User: The target is RefZ, the forespore capture DNA-binding protein from Bacillales, with this sequence: MRKNSKAAIIDAAIYLFNTKGFNGTSVRDIAARADVNAANISYYFQNKNGLLENCFTVFFESYLKELEKGFSFLEYGPEYCLNAMVENVLRYQCENIQLTRFILREMTIDSQVVREIMSTYHVKERYMFKKVLEAGIENGEFKKHSVQYSILQLKGLLQMPFLNTHYVTEVLHVQPHEKYFADKYSDEISHWIKGTLCTEQQAHQKMLINI

The starting design is a 73-residue minibinder: GMSLEEAVRLYLTVAKAQRRMAEAGLQESPEDQEVEAILDRLDNIALDVMYAHWQIIGPREVREVYLRVKREL

The predicted pose of the binder on its target:
């Protein structure tokens, strides 16, 4: 029936948090959906905030692992590296779309609990982006820019498809849950990187190779 | 070398200084720009050390040190 009570509780929590919201979901609701005793939730997570922390931990540790895989390509050049980082985390977000939507929504509430959970995850993410951007500025692949504002812009591009589902799906007719979205949107961000961040020399380099 | 606690303290101190300079509009003079460059270099130094520790001890332990030092400041 159930492979692991802890995993079943996490899966139930993600579902209910997405459909009823964090505040609208009780520990009893989660226990009922997971087919476990409420005492099991207290045992693994102490309370609903502990379960929230676990959801954030699961998301960000995997998210940062995918970002790091892309970051490992820095030796192949900052533009290549940045595109790999974007592709990897966007694919992760799309493959885990329900968790992604929940996590990003909860971050907008900006509670003290969320701030403490997120404290070093965002710092580690900023470190990797900053290193790639500074390397590109230093080696001439990227224009001299405000690194913090470039990071802000990249984060906006990566997060927007998952923050306002109705606008994205019903107004823009963009479907982040479909198989090819991650590749298509990664390509769009790649064009933004080349057009906005890259020096004119870097932007022309790939055109010459293709010709 | 710099310990994790020292790196976190440096990072948080630099971040506070950068925020105060931005809020006060202190970026117009050559002296302000030189101070900003120094703070950015210190930010990089602190983060290099923190990142190395993330690779060794993992994110939970780094977070515990980070939150403890943050409470002290």
């Amino acid at each position: 029936m159930r492979k692991n009570s802890k995993a079943a509780i996490i899966d139930a929590a993600i579902y209910l948090f997405n459909t009823k919201g964090f505040n609208g979901t009780s520990v009893r609701d989660i226990a009922a959906r997971a087919d476990v005793n409420a005492a099991n939730i207290s045992y693994y997570f102490q309370n609903k905030n502990g379960l929230l922390e676990n959801c954030f931990t699961v998301f960000f540790e995997s998210y940062l692992k995918e970002l790091e895989k892309g970051f490992s390509f820095l030796e192949y050049g900052p533009e290549y590296c940045l595109n790999a980082m974007v592709e990897n985390v966007l694919r992760y977000q799309c493959e885990n779309i329900q968790l992604t939507r929940f996590i990003l929504r909860e971050m907008t509430i900006d509670s003290q609990v969320v701030r403490e959970i997120m404290s070093t995850y965002h710092v580690k993410e900023r470190y990797m982006f900053k290193k790639v951007l500074e390397a590109g500025i230093e080696n001439g692949e990227f224009k001299k820019h405000s690194v913090q504002y470039s990071i802000l812009q990249l984060k906006g591009l990566l997060q927007m498809p998952f923050l306002n589902t109705h606008y994205v799906t019903e107004v823009l007719h963009v479907q982040p849950h479909e198989k090819y979205f991650a590749d298509k949107y990664s390509d769009e961000i790649s064009h933004w990187i080349k057009g906005t961040l890259c020096t004119e020399q870097q932007a022309h380099q790939k055109m010459l190779i293709n010709i | 070398g710099m310990s994790l606690e020292e790196a976190v303290r440096l990072y948080l101190t630099v971040a506070k200084a950068q925020r105060r300079m931005a809020e006060a509009g202190l970026q117009e003079s050559p002296e302000d720009q030189e101070v900003e460059a120094i703070l950015d270099r210190l930010d990089n130094i602190a983060l290099d050390v923190m990142y190395a520790h993330w690779q060794i001890i993992g994110p939970r332990e780094v977070r515990e040190v980070y939150l403890r030092v943050k409470r002290e400041l």

How does it sit on the target?

Advisor: All structures and outcomes here come from computation, not from experiment. The binder lies against a helical surface of RefZ, mainly using its own helices 2 and 3.

On binder helix 2, D40, D43, N44 and D48 form a polar patch facing target R126, K130, K131 and E134. Binder L47, Y51 and W54 cover the target stretch from T120 to M128, while binder Y51 and Q55 hydrogen bond to target E68.

On helix 3, P59 rests against target E61, R63 pairs with target E53, Y66 lies over target S119 and T120, and L67 meets target E116. Helix 1 adds Y11, against target V123.

User: The first step is Q27T. Is it predicted to improve on the starting design?

Advisor: No, the two come out roughly equal. Position 27 is in a binder loop, where neither glutamine nor threonine keeps a contact with the target. The starting design remains the running best.

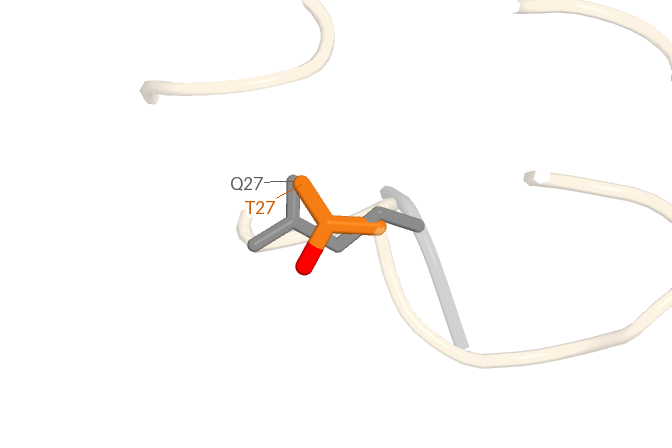
Close-up of Q27T, with the old side chain in gray and the new one in orange; target residues, blue when shown, are too distant to appear. Each close-up shows one of several predicted models, with close polar atoms joined by dashes; the text follows the consensus of the predictions, so the two can differ.

User: Would R41E count as an affinity-maturing substitution?

Advisor: No, predicted affinity stays flat, so R41 is retained. Although this reverses a charge on binder helix 2, neither side chain engages RefZ. A residue can belong to an interface helix without being part of the interface.

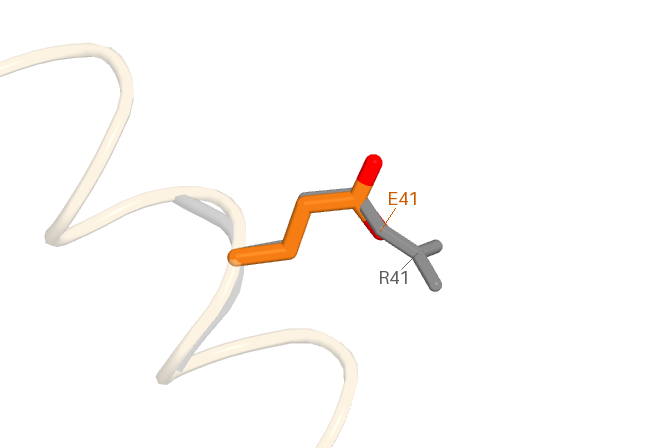
Close-up of R41E, with no target residue near enough to draw.

User: True or false: Y66R would impair recognition of the target.

Advisor: True, recognition is predicted to suffer, and Y66 stays. On binder helix 3, the tyrosine lies against target S119 and T120. Arginine replaces that packing with hydrogen bonds to target S119 and the backbone of target E116. These apparently do not repay the loss of the ring, perhaps because a flexible, charged side chain must give up both motion and bound water to form them.

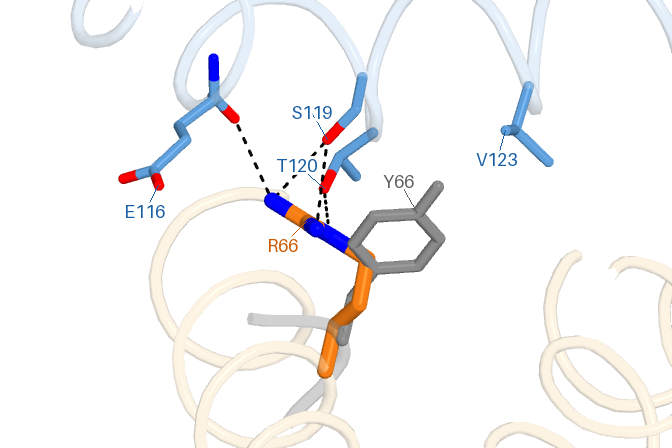
Y66R beside target E116, S119, T120 and V123.

User: With R63Y, would the binder hold the target more firmly?

Advisor: No, it is expected to hold far less firmly, so the substitution is dropped. R63, on binder helix 3, forms a salt bridge with target E53 and leans on target I117. Tyrosine cannot supply that positive charge, which is a plausible cause. However, the variant's modelled placement is too uncertain to say what the tyrosine touches.

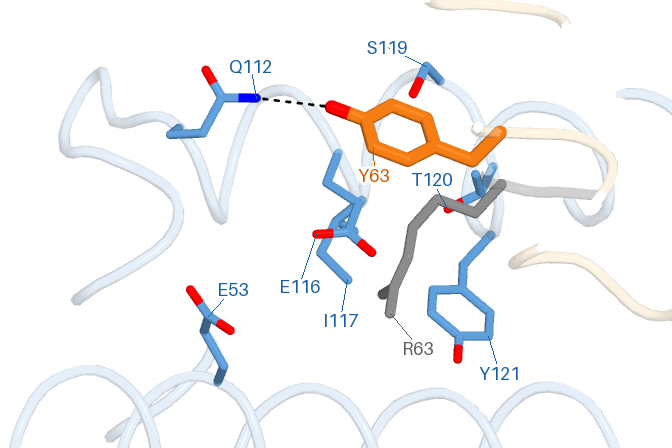
R63Y with nearby target residues, including E53, E116, I117 and T120.

User: Is the D48L variant predicted to be an improvement on the running best?

Advisor: No, it is roughly equal, and D48 stays. On binder helix 2, the aspartate hydrogen bonds to target Y127 and forms a salt bridge with target K131. Leucine gives these up and nestles against the Y127 ring. Elsewhere, binder M50 gains contact with target V123, and binder V62 with target T120. The added packing may offset the lost polar interactions.

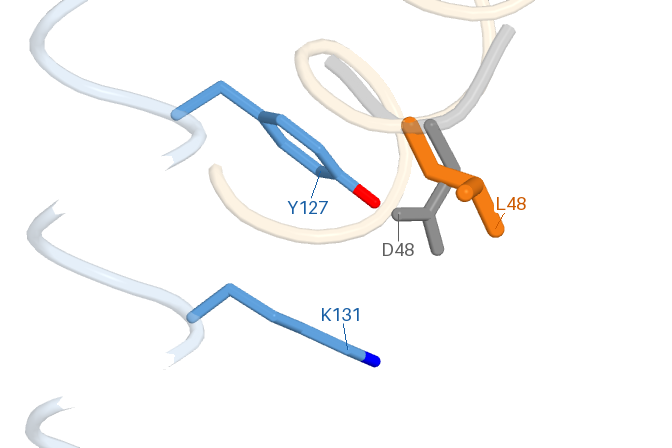
D48L beside target Y127 and K131.

User: Would P59H be considered affinity-maturing?

Advisor: Yes, predicted affinity rises, and this variant becomes the running best. The proline on binder helix 3 touches target E61. Histidine instead fits against target T120, Y121 and K124, hydrogen bonding to T120 and to the backbone of Y121. Its ring offers both a flat surface and polar nitrogens, a combination that seems to suit this partly polar site.

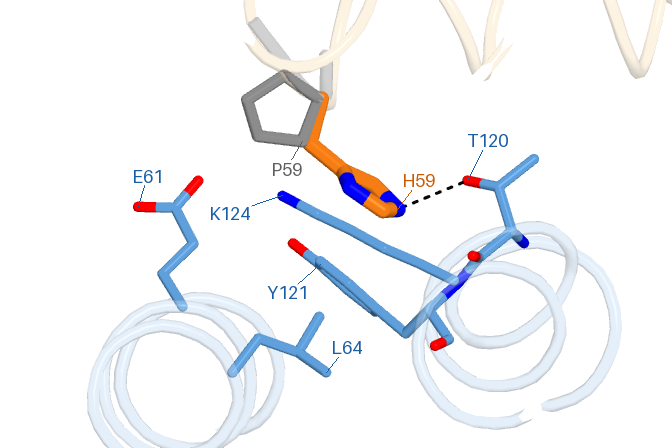
P59H among target E61, L64, T120, Y121 and K124.

User: Suppose I say that adding Q18R would impair recognition. Is that true?

Advisor: Not true; modelled recognition stays steady, and the substitution is not kept. Q18, on binder helix 1, has no lasting target contact, while arginine brings its positive charge near that of target R126. Binder W54 also loses contact with target T120, binder L67 with target E116, and binder H59 loses its bond to the target Y121 backbone. These changes look unfavorable, so the contacts do not explain the even result.

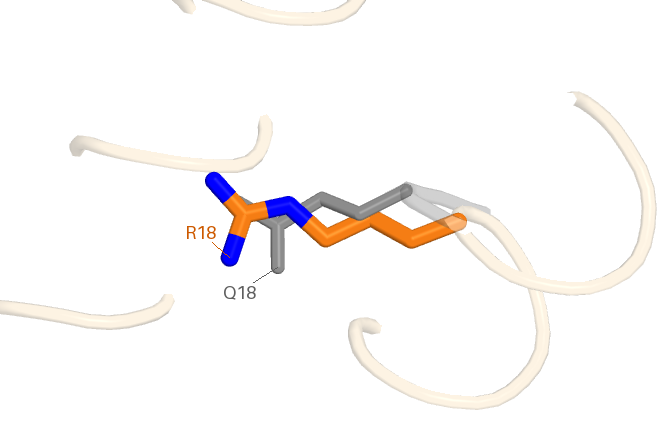
Close-up of Q18R, with no target residue within drawing range.

User: Would A52E give a firmer hold on the target?

Advisor: No, the computed hold is about as firm as before, so A52 remains. It follows Y51 on binder helix 2, but unlike that neighbor, neither alanine nor glutamate here settles against RefZ.

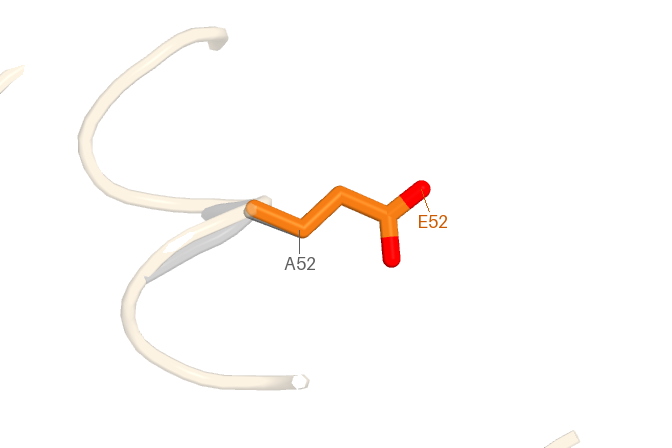
Close-up of A52E, with no target residue close enough to show.

User: Is H59F expected to improve on the running best?

Advisor: No, it is a predicted setback, and H59 is kept. Phenylalanine still lies against target T120 and Y121, but loses the hydrogen bonds and the contact with target K124. Binder W54 also loses its contact with target T120. An aromatic ring alone seems insufficient, which suggests that histidine's polar atoms or smaller size matter.

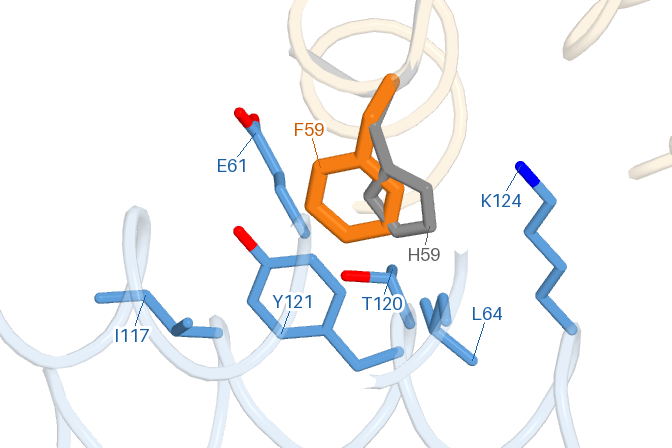
H59F among target E61, L64, I117, T120, Y121 and K124.

User: Does S29G mature affinity?

Advisor: No, computed affinity is essentially unchanged, and S29 stays. Glycine generally gives a backbone more freedom, but this binder loop position makes no stable contact with the target in either form.

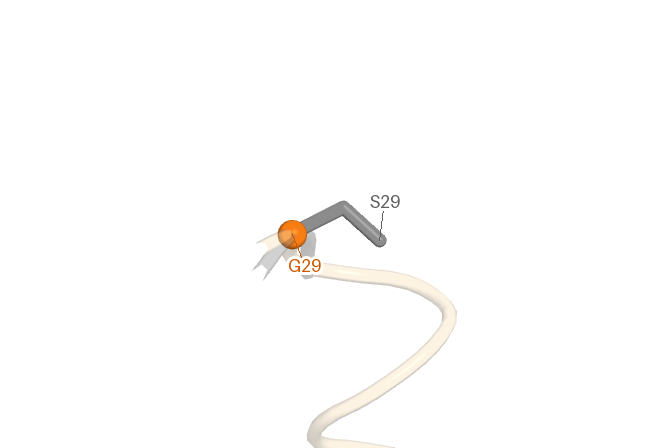
Close-up of S29G, with the target too far away to be drawn.

User: True or false: D40N would impair recognition.

Advisor: False; recognition is predicted to hold steady, so D40 remains. On binder helix 2, the aspartate forms a salt bridge with target K130 but sits near the negative charge of target E134. Neutral asparagine hydrogen bonds to both. Giving up an attraction while relieving a repulsion may make this an even trade.

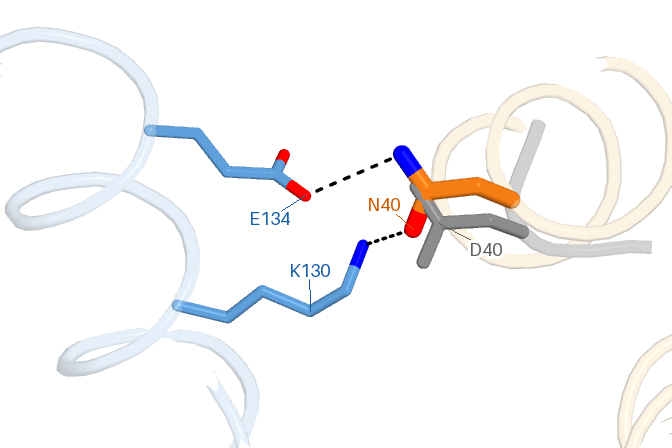
D40N beside target K130 and E134.

User: If the binder carried G58P, would it hold on more firmly?

Advisor: Yes, more firmly according to the prediction, and G58P joins P59H in the running best. Neither glycine nor proline at this binder loop position has a persistent target contact, so direct contacts do not account for the gain. Proline restricts the backbone and might steady the start of helix 3, next to H59, but that is an inference.

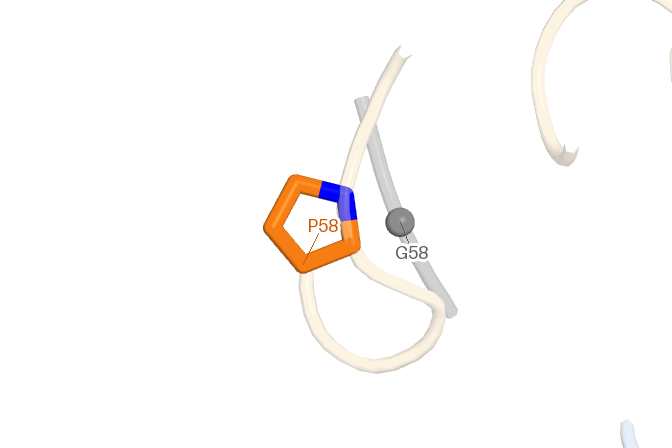
Close-up of G58P, with no target residue near enough to appear.

User: Is A52E predicted to be an improvement now that the running best includes P58?

Advisor: No, it is again roughly equal and is left out. In this background too, binder position 52 makes no sustained contact with RefZ, and the added negative charge finds no partner there.

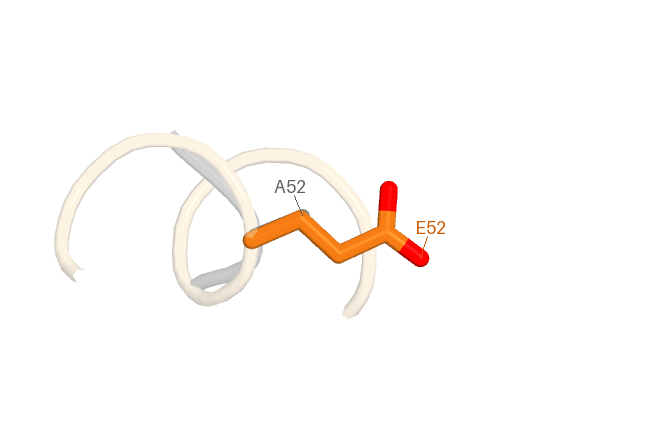
Close-up of A52E, again without any target residue in drawing range.

User: Would H59Q qualify as an affinity-maturing substitution?

Advisor: No, it erodes predicted affinity, so H59 stays. Glutamine remains against target Y121 and K124, but loses the packing on target T120 and the hydrogen bonds that histidine makes. Although glutamine can both donate and accept hydrogen bonds, its flexible chain may not position them as a ring does. Together with H59F, this suggests that the site rewards shape and polarity in combination.

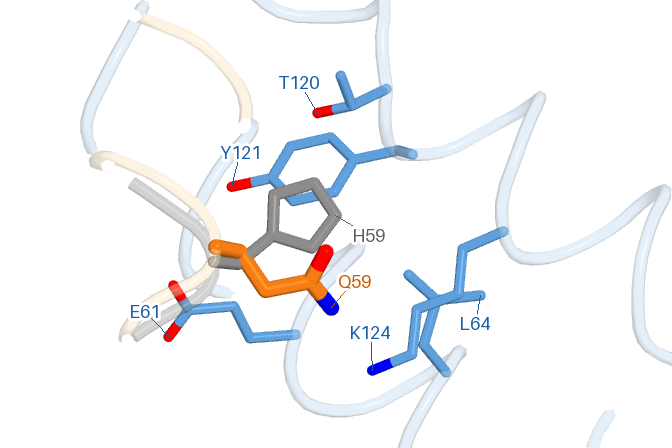
H59Q among target E61, L64, T120, Y121 and K124.

User: Is it true or false that L47K would impair recognition?

Advisor: True, and the predicted loss is large, so L47 is retained. The leucine on binder helix 2 sits against target Y127. Lysine still reaches that ring and also touches target V123, but it brings a positive charge close to target R126. Repulsion, along with the cost of placing a charge against a nonpolar patch, probably outweighs the extra contact.

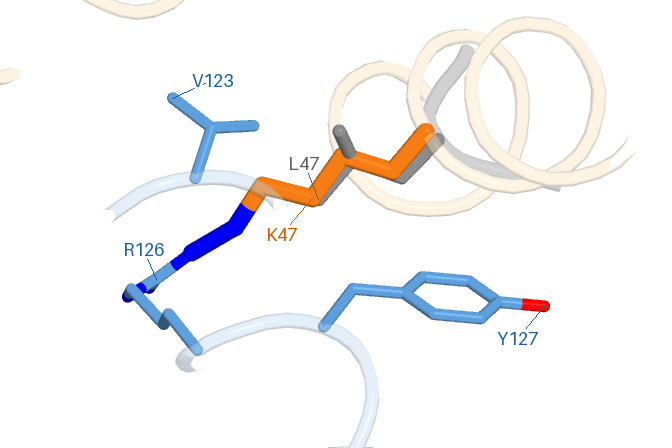
L47K beside target V123, R126 and Y127.

User: Which design comes out best overall?

Advisor: The G58P/P59H variant, which is predicted to bind far better than the start and has a confidently modelled interface. Its sequence is: GMSLEEAVRLYLTVAKAQRRMAEAGLQESPEDQEVEAILDRLDNIALDVMYAHWQIIPHREVREVYLRVKREL

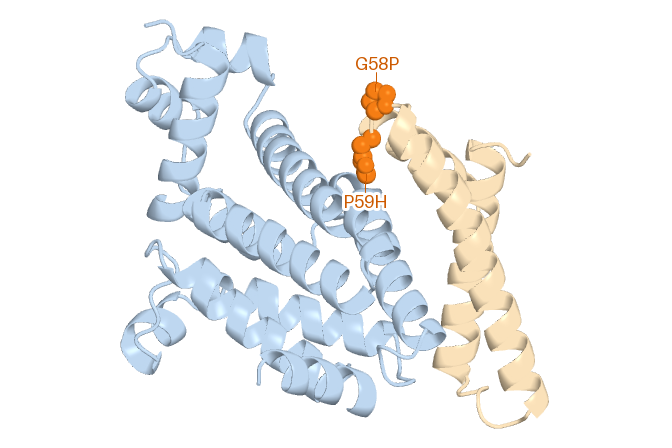
The whole final complex, with the target in pale blue, the binder in pale orange and the G58P/P59H side chains as orange spheres.

User: What does this target want from a binder?

Advisor: On binder helix 3, the predictions favor histidine at 59, packing and hydrogen bonding around target T120 and Y121, over proline, phenylalanine or glutamine. They also favor proline just before it at 58, arginine at 63 opposite target E53, and a tyrosine ring at 66 over target S119 and T120.

On binder helix 2, they favor nonpolar leucine at 47 against target Y127. Binder D43, N44, Y51, W54 and Q55, along with Y11 on helix 1, contact the target in both the starting and final models, though no step tests them. Binder positions 40 and 48 tolerate the neutral replacements tried, and the substitutions at 18, 27, 29, 41 and 52 make little difference.

Above all, the predictions argue against trading binder R63 for tyrosine or placing a positive charge at binder position 47, near target R126. They also disfavor exchanging the ring at 66 for arginine, even though that adds hydrogen bonds.